# Side-chain changes in a nanobody modelled against an SRCR domain-containing protein

The target was an SRCR domain-containing protein from Deuterostomia.

Target sequence: MQHTVILLTVRLVGGQASNEGRIEVYHDGQWGTVCDDYWDDNDASVICRQLGFGSSGTAFGSANFGEGSGEIWYDDVACSGHEANIDECGSRGWGIHNCVHGEDAGVFCSTSTGDDPSTV

Starting nanobody, numbered sequentially along the chain: QVQLVESGGGLVQAGGSLRLSCAASGIISNLFKIGWYRQAPGKERELVAGIKLDNGYTYYADSVKGRFTISRDNAKNTVYLQMNSLKPEDTAVYYCAANDYRRPYEEYWGQGTQVTVSS

All structures were computed, and every judgement of binding rested on those models rather than on measurement.

## Arginine in place of Tyr59

This CDR2 change brought a probable loss in predicted affinity against the template, the best design so far and initially the starting nanobody. Neither sequence could be placed reliably on the target, so no contact explained the loss.

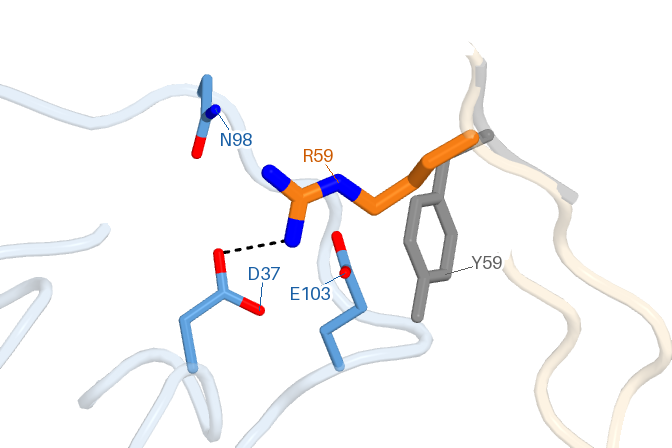
Arginine in place of Tyr59 near target Asp37, Asn98 and Glu103, with the old binder laid onto the new pose (old side chain gray, new orange, target residues blue). Only one of the repeated predictions is pictured each time, with dashes for its possible hydrogen bonds; only those that persist from model to model count as bonds in the text.

## Aspartate in place of Lys52 and lysine in place of Tyr105

Next to the template, this variant was predicted to bind worse. It reversed a charge in CDR2 and added one in CDR3, but its placement remained uncertain, and the template was retained.

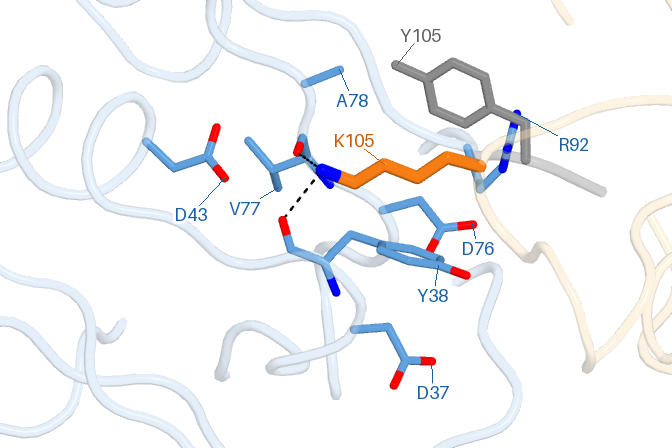
Lysine in place of Tyr105, with target Asp37, Tyr38, Asp76 and Arg92.

## Aspartate in place of Tyr105 and tyrosine in place of Glu107

The modelled interaction suffered with these CDR3 changes, and both were dropped. They shifted an acidic group along the loop without yielding a dependable pose to interpret.

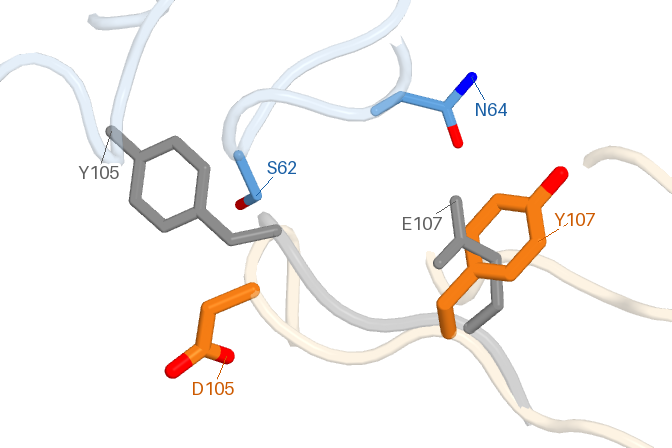
Aspartate in place of Tyr105 and tyrosine in place of Glu107 near target Ser62 and Asn64, with the old binder laid onto the new pose.

## Tyrosine in place of Lys33 and alanine in place of Asn55

The prediction for this pair was a probable loss in affinity. CDR1 gave up a positive charge and CDR2 an amide, but the complex was again too uncertain to explain. The starting sequence remained the template.

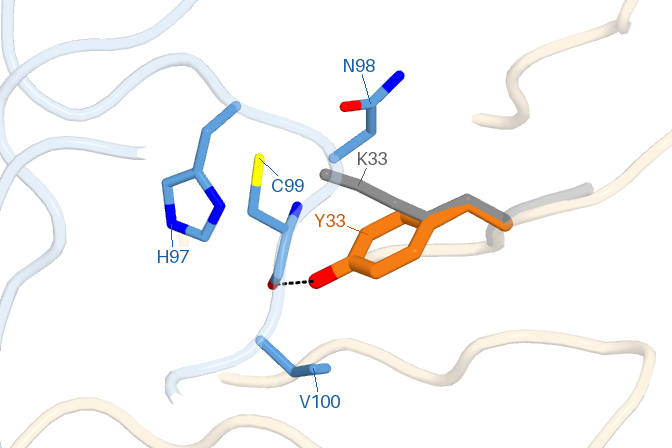
Tyrosine in place of Lys33 near target His97 to Val100, with the old binder laid onto the new pose.

## Tyrosine in place of Phe32 and lysine in place of Asn99

This variant was predicted to bind better and became the template. A credible pose emerged, with Tyr32 in CDR1 resting against target Tyr38 and hydrogen-bonding to its backbone. Lys99 in CDR3 lay along target Asp37 and Tyr38 and formed salt bridges with Asp37 and Asp76. These acids plausibly outweighed repulsion from the target's nearby Arg92, although neither change was tested alone.

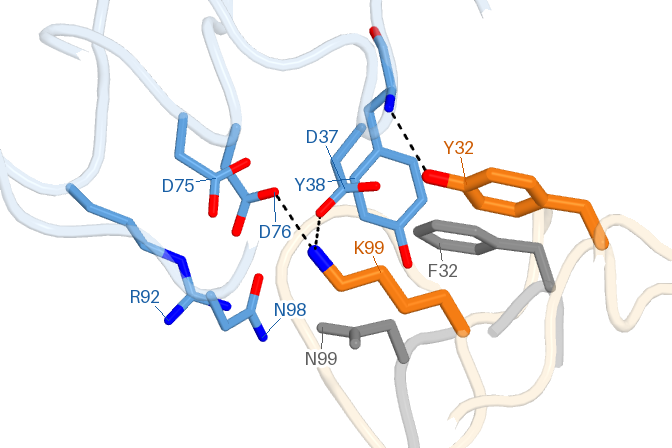
Tyrosine in place of Phe32 and lysine in place of Asn99, with target Asp37, Tyr38, Asp76 and Arg92.

## Alanine in place of Tyr57 and lysine in place of Tyr59

The computed interaction suffered greatly, and the pair was discarded. In the template's CDR2, Tyr57 had touched target Ser62 and Gly102 and hydrogen-bonded to both backbones, while Tyr59 had covered target Val100, Gly102 and Glu103. Removing both rings probably cost a broad contact surface, and no reliable pose survived.

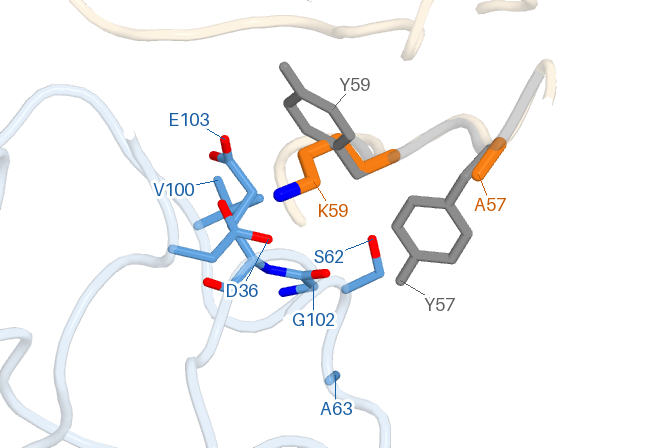
Alanine in place of Tyr57 and lysine in place of Tyr59 near target Ser62, Val100 and Gly102, with the variant laid onto the earlier pose.

## Arginine in place of Tyr101

This CDR3 change gave a probable gain in predicted affinity and was carried forward. Neither side chain held a steady contact with the target. Elsewhere, binder Lys33 gained a salt bridge to target Asp36, while binder Lys99 lost its bridge to Asp76. The benefit may have been indirect, perhaps from added positive charge near an acidic surface.

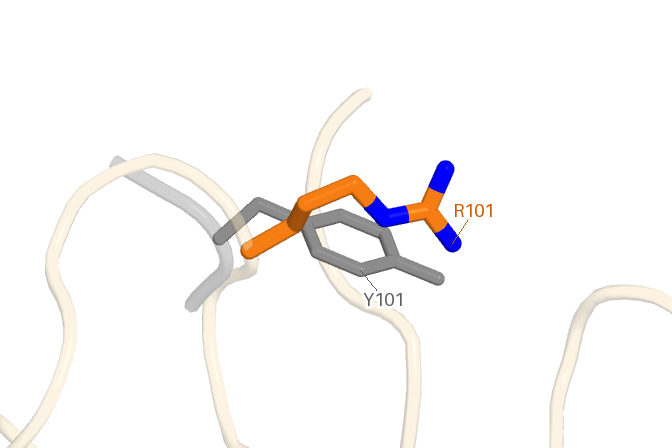
Arginine in place of Tyr101, with no target residue close enough to draw.

## Arginine in place of Asn30

This variant was predicted to bind about as well as the template, which was kept. Position 30 in CDR1 made no lasting contact in either form. Binder Lys99 regained target Asp76, but binder Lys33, Pro104 and Tyr105 lost contacts with target Asp36, Tyr38 and Asp76, respectively. Extra positive charge was evidently not sufficient by itself.

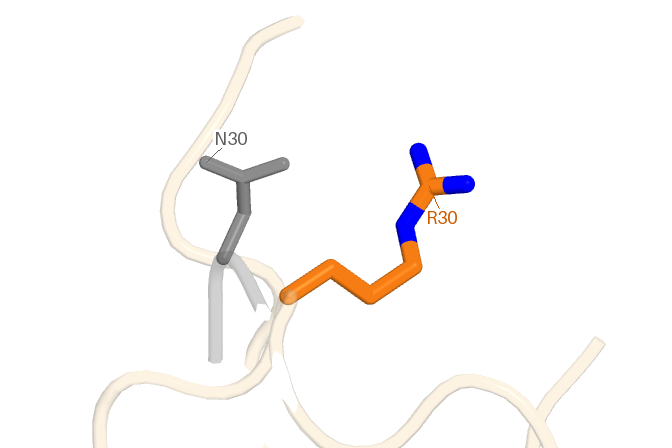
Arginine in place of Asn30, with no target residue close enough to draw.

## Leucine in place of Asn30 and arginine in place of Tyr105

The modelled interaction suffered severely, and neither change was kept. Leu30 made no stable contact. In CDR3, Tyr105 had lain against target Tyr38, Asp76 and Ala78; arginine kept Tyr38 but exchanged the other packing for a hydrogen bond to the Asp76 backbone. Binder Lys99 and Pro104 also left target Tyr38, suggesting that the loop fitted less closely.

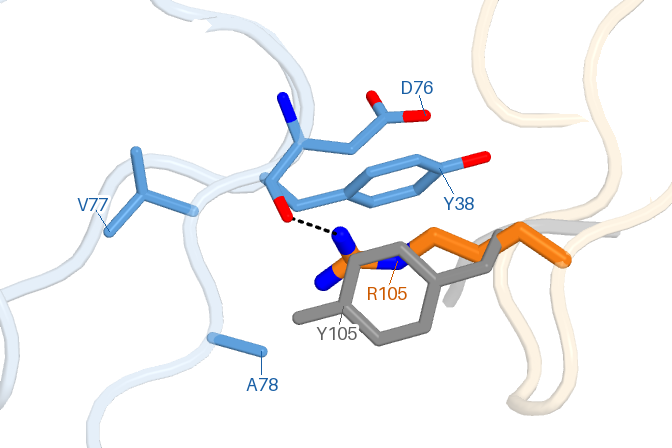
Arginine in place of Tyr105, with target Tyr38, Asp76 and Ala78.

## Proline in place of Thr58

A loss in affinity was the likely prediction here, so the template stood. Neither residue engaged the target, but proline restricts the backbone and may have disturbed CDR2 between its two contacting tyrosines. Binder Lys33 and Glu107 lost salt bridges to target Asp36 and Arg92, and binder Tyr105 left target Ala78.

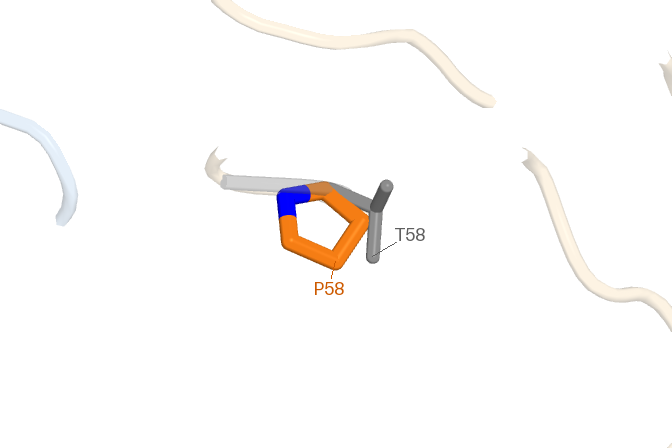
Proline in place of Thr58, with no target residue close enough to draw.

## Aspartate in place of Tyr57 and tyrosine in place of Lys99

Next to the template, this variant was predicted to bind far worse, and it was rejected. It removed the ring that met target Ser62 and Gly102, along with the charge that paired with target Asp37. Either loss could have explained why the pose became unreliable.

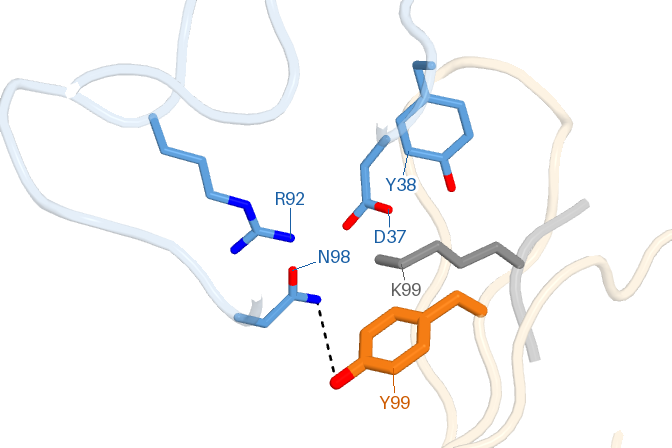
Tyrosine in place of Lys99, with target Asp37, Tyr38 and Arg92.

## Histidine in place of Tyr32 and phenylalanine in place of Tyr105

The computed interaction suffered, leaving the template unchanged. His32 only grazed target Asp37, whereas tyrosine had packed against and hydrogen-bonded to target Tyr38. Phe105 kept Tyr38 but lost target Asp76 and Ala78. Binder Lys99 recovered its bridge to Asp76, but binder Glu107 approached that same acid, and binder Lys33 and Pro104 lost contacts. Aromatic character alone seemed insufficient for at least one position.

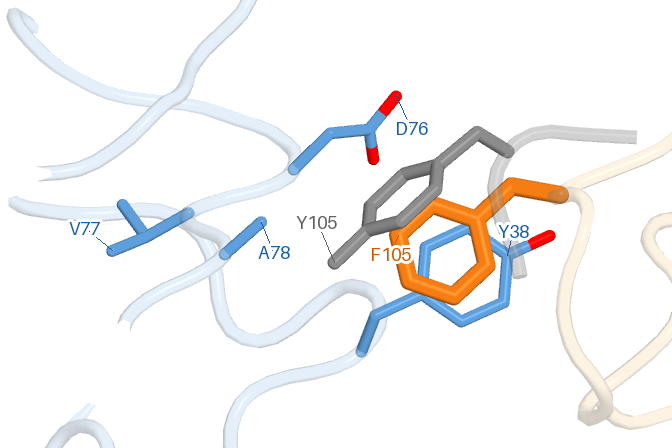
Phenylalanine in place of Tyr105, with target Tyr38, Asp76 and Ala78.

## Glutamate in place of Asp54 and asparagine in place of Pro104

This pair gave a probable gain in predicted affinity and entered the template. Neither new residue, in CDR2 or CDR3, contacted the target steadily, and the proline's contact with target Tyr38 disappeared. Instead, binder Arg103 settled against Tyr38 and hydrogen-bonded to its backbone, while binder Lys99 regained target Asp76.

Binder Tyr32 lost its hydrogen bond to Tyr38, Lys33 its bridge to target Asp36, and framework Tyr37 its packing against target Asn98. Removing proline may have let CDR3 rearrange, but its effect was not separated from that of Glu54.

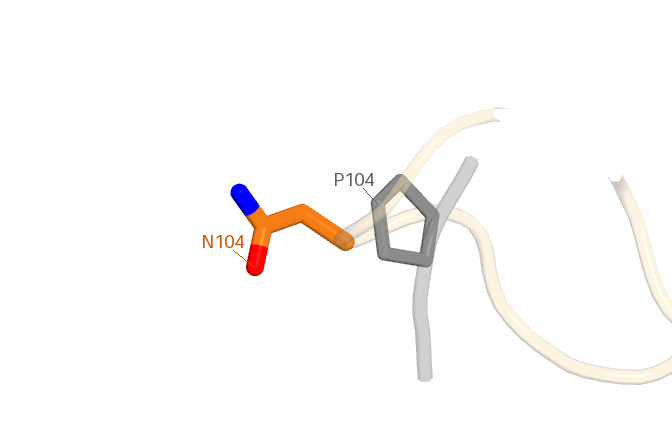
Asparagine in place of Pro104, with the old binder laid onto the new pose and no target residue close enough to draw.

## Lysine in place of Tyr59 and tryptophan in place of Arg102

This variant was predicted to bind far worse than the new template and was set aside, with no trustworthy pose. Arg102 in CDR3 had only brushed target Tyr38, whereas Tyr59 had covered target Val100, Gly102 and Glu103. Losing that ring was a plausible cause, although the bulky tryptophan could also have contributed.

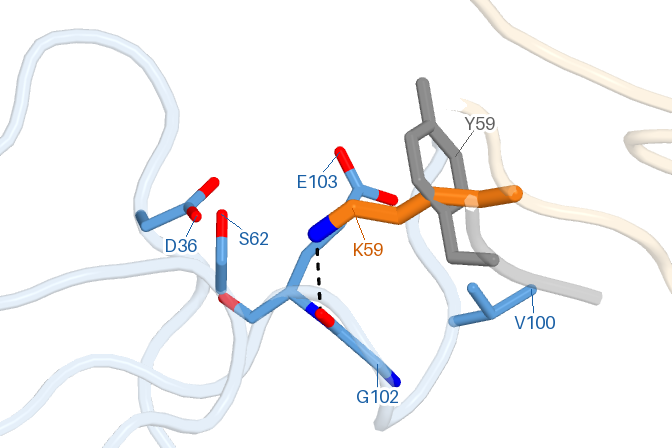
Lysine in place of Tyr59, with target Val100, Gly102 and Glu103.

## Arginine in place of Tyr57

The modelled interaction suffered sharply, and tyrosine was retained. Arginine preserved the packing and backbone hydrogen bond at target Ser62 but lost both at Gly102. Binder Lys52 also exchanged its hydrogen bond to Ser62 for a salt bridge with target Glu103. A flexible chain apparently could not span the two loops as the ring had.

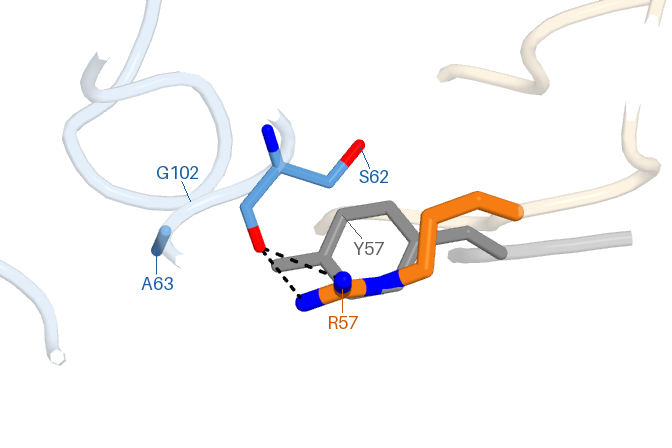
Arginine in place of Tyr57, with target Ser62, Ala63 and Gly102.

## Phenylalanine in place of Glu107

The prediction for this CDR3 change was a large loss in affinity, and it was not adopted. Glutamate had formed a salt bridge with target Arg92 and a hydrogen bond with Asn98. Phenylalanine merely leaned against Asn98, which suggested that this site depended on polar pairing.

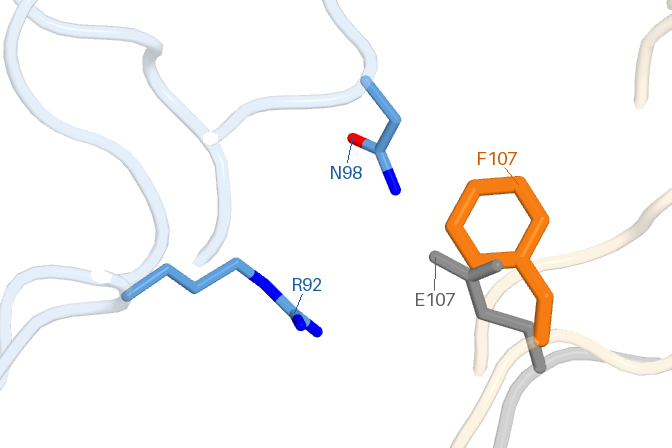
Phenylalanine in place of Glu107, with target Arg92 and Asn98.

## Leucine in place of Tyr57 and tryptophan in place of Lys99

Relative to the template, this variant was expected to bind far worse, and it was discarded. Leucine lacked the hydroxyl available for bonding to target Ser62 and Gly102, and tryptophan could not form salt bridges with target Asp37 and Asp76. With no convincing pose, the two effects could not be distinguished.

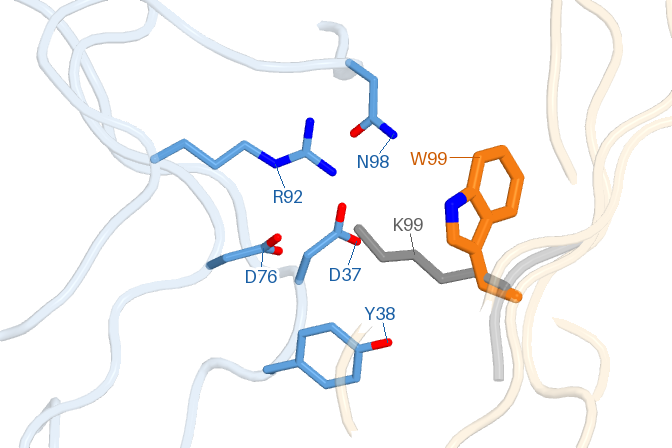
Tryptophan in place of Lys99 near target Asp37, Tyr38 and Asp76, with the variant laid onto the earlier pose.

## Glycine in place of Tyr57

The computed interaction suffered heavily, so the template was kept. Glycine retained none of the contacts with target Ser62 and Gly102. As a single change, it supported the inference that the tyrosine side chain anchored CDR2.

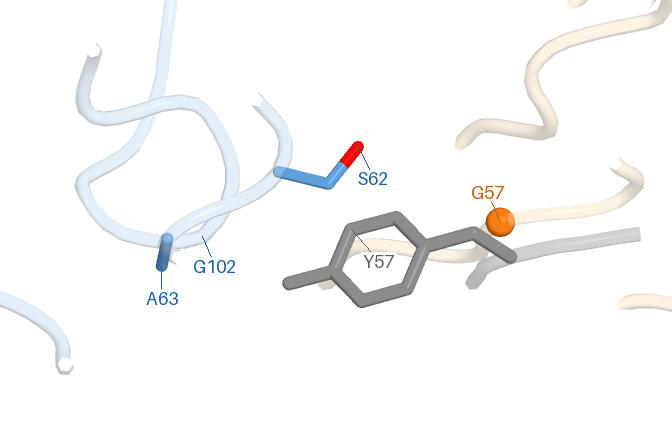
Glycine in place of Tyr57, with target Ser62, Ala63 and Gly102.

## Phenylalanine in place of Tyr32 and asparagine in place of Lys99

Restoring these starting residues brought a large predicted loss in affinity, and the template stood. Phe32 touched target Tyr38 but could not make the hydrogen bond that Tyr32 by then formed with target Asp37. Asn99 lost all the lysine's contacts, including both salt bridges. The pair thus appeared to remain important after the intervening changes.

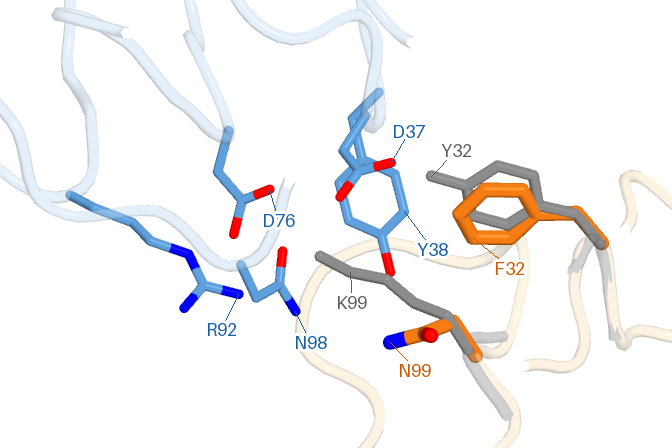
Phenylalanine in place of Tyr32 and asparagine in place of Lys99, with target Asp37, Tyr38 and Asp76.

## The resulting design and the target's preferences

The best design carried Tyr32, Glu54, Lys99, Arg101 and Asn104. It had a confidently modelled interface and was predicted to bind far better than the starting nanobody.

Final sequence: QVQLVESGGGLVQAGGSLRLSCAASGIISNLYKIGWYRQAPGKERELVAGIKLENGYTYYADSVKGRFTISRDNAKNTVYLQMNSLKPEDTAVYYCAAKDRRRNYEEYWGQGTQVTVSS

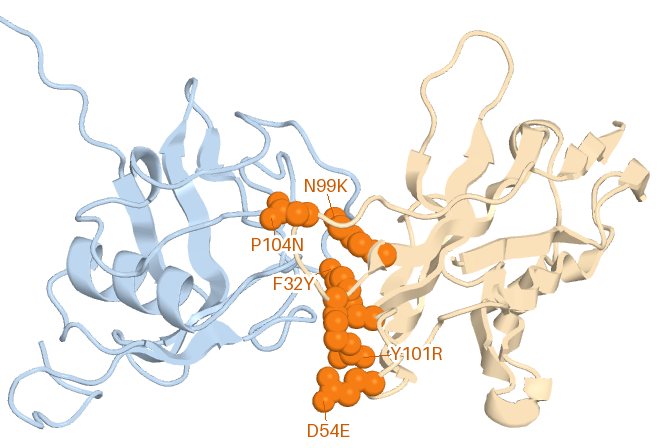
The final complex, with the target pale blue, the binder pale orange and side chains differing from the start as orange spheres.

The predictions favored basic binder residues opposite the target's acidic loops: Lys99 at Asp37 and Asp76, Lys33 at Asp37 and Glu103, and Lys52 at Asp36. Binder Tyr32 added a hydrogen bond to target Asp37, and binder Arg103 bonded to the target backbone at Tyr38, Asp76 and Val77. The target's Arg92 and Asn98 instead suited an acid, Glu107.

In CDR2, the models favored tyrosines: Tyr57 spanning target Ser62 and Gly102, and Tyr59 covering target Val100, Gly102 and Glu103. Framework Tyr37, Leu47 and Lys65 supplied further contacts, though these were never varied.

The predictions argued most directly against replacing binder Tyr57 or Glu107, or placing proline at position 58. Mostly through paired changes, they also disfavored giving up binder Tyr32, Tyr59, Lys99 or Tyr105. Positive charge appeared most useful where it met a target acid without displacing a well-seated ring.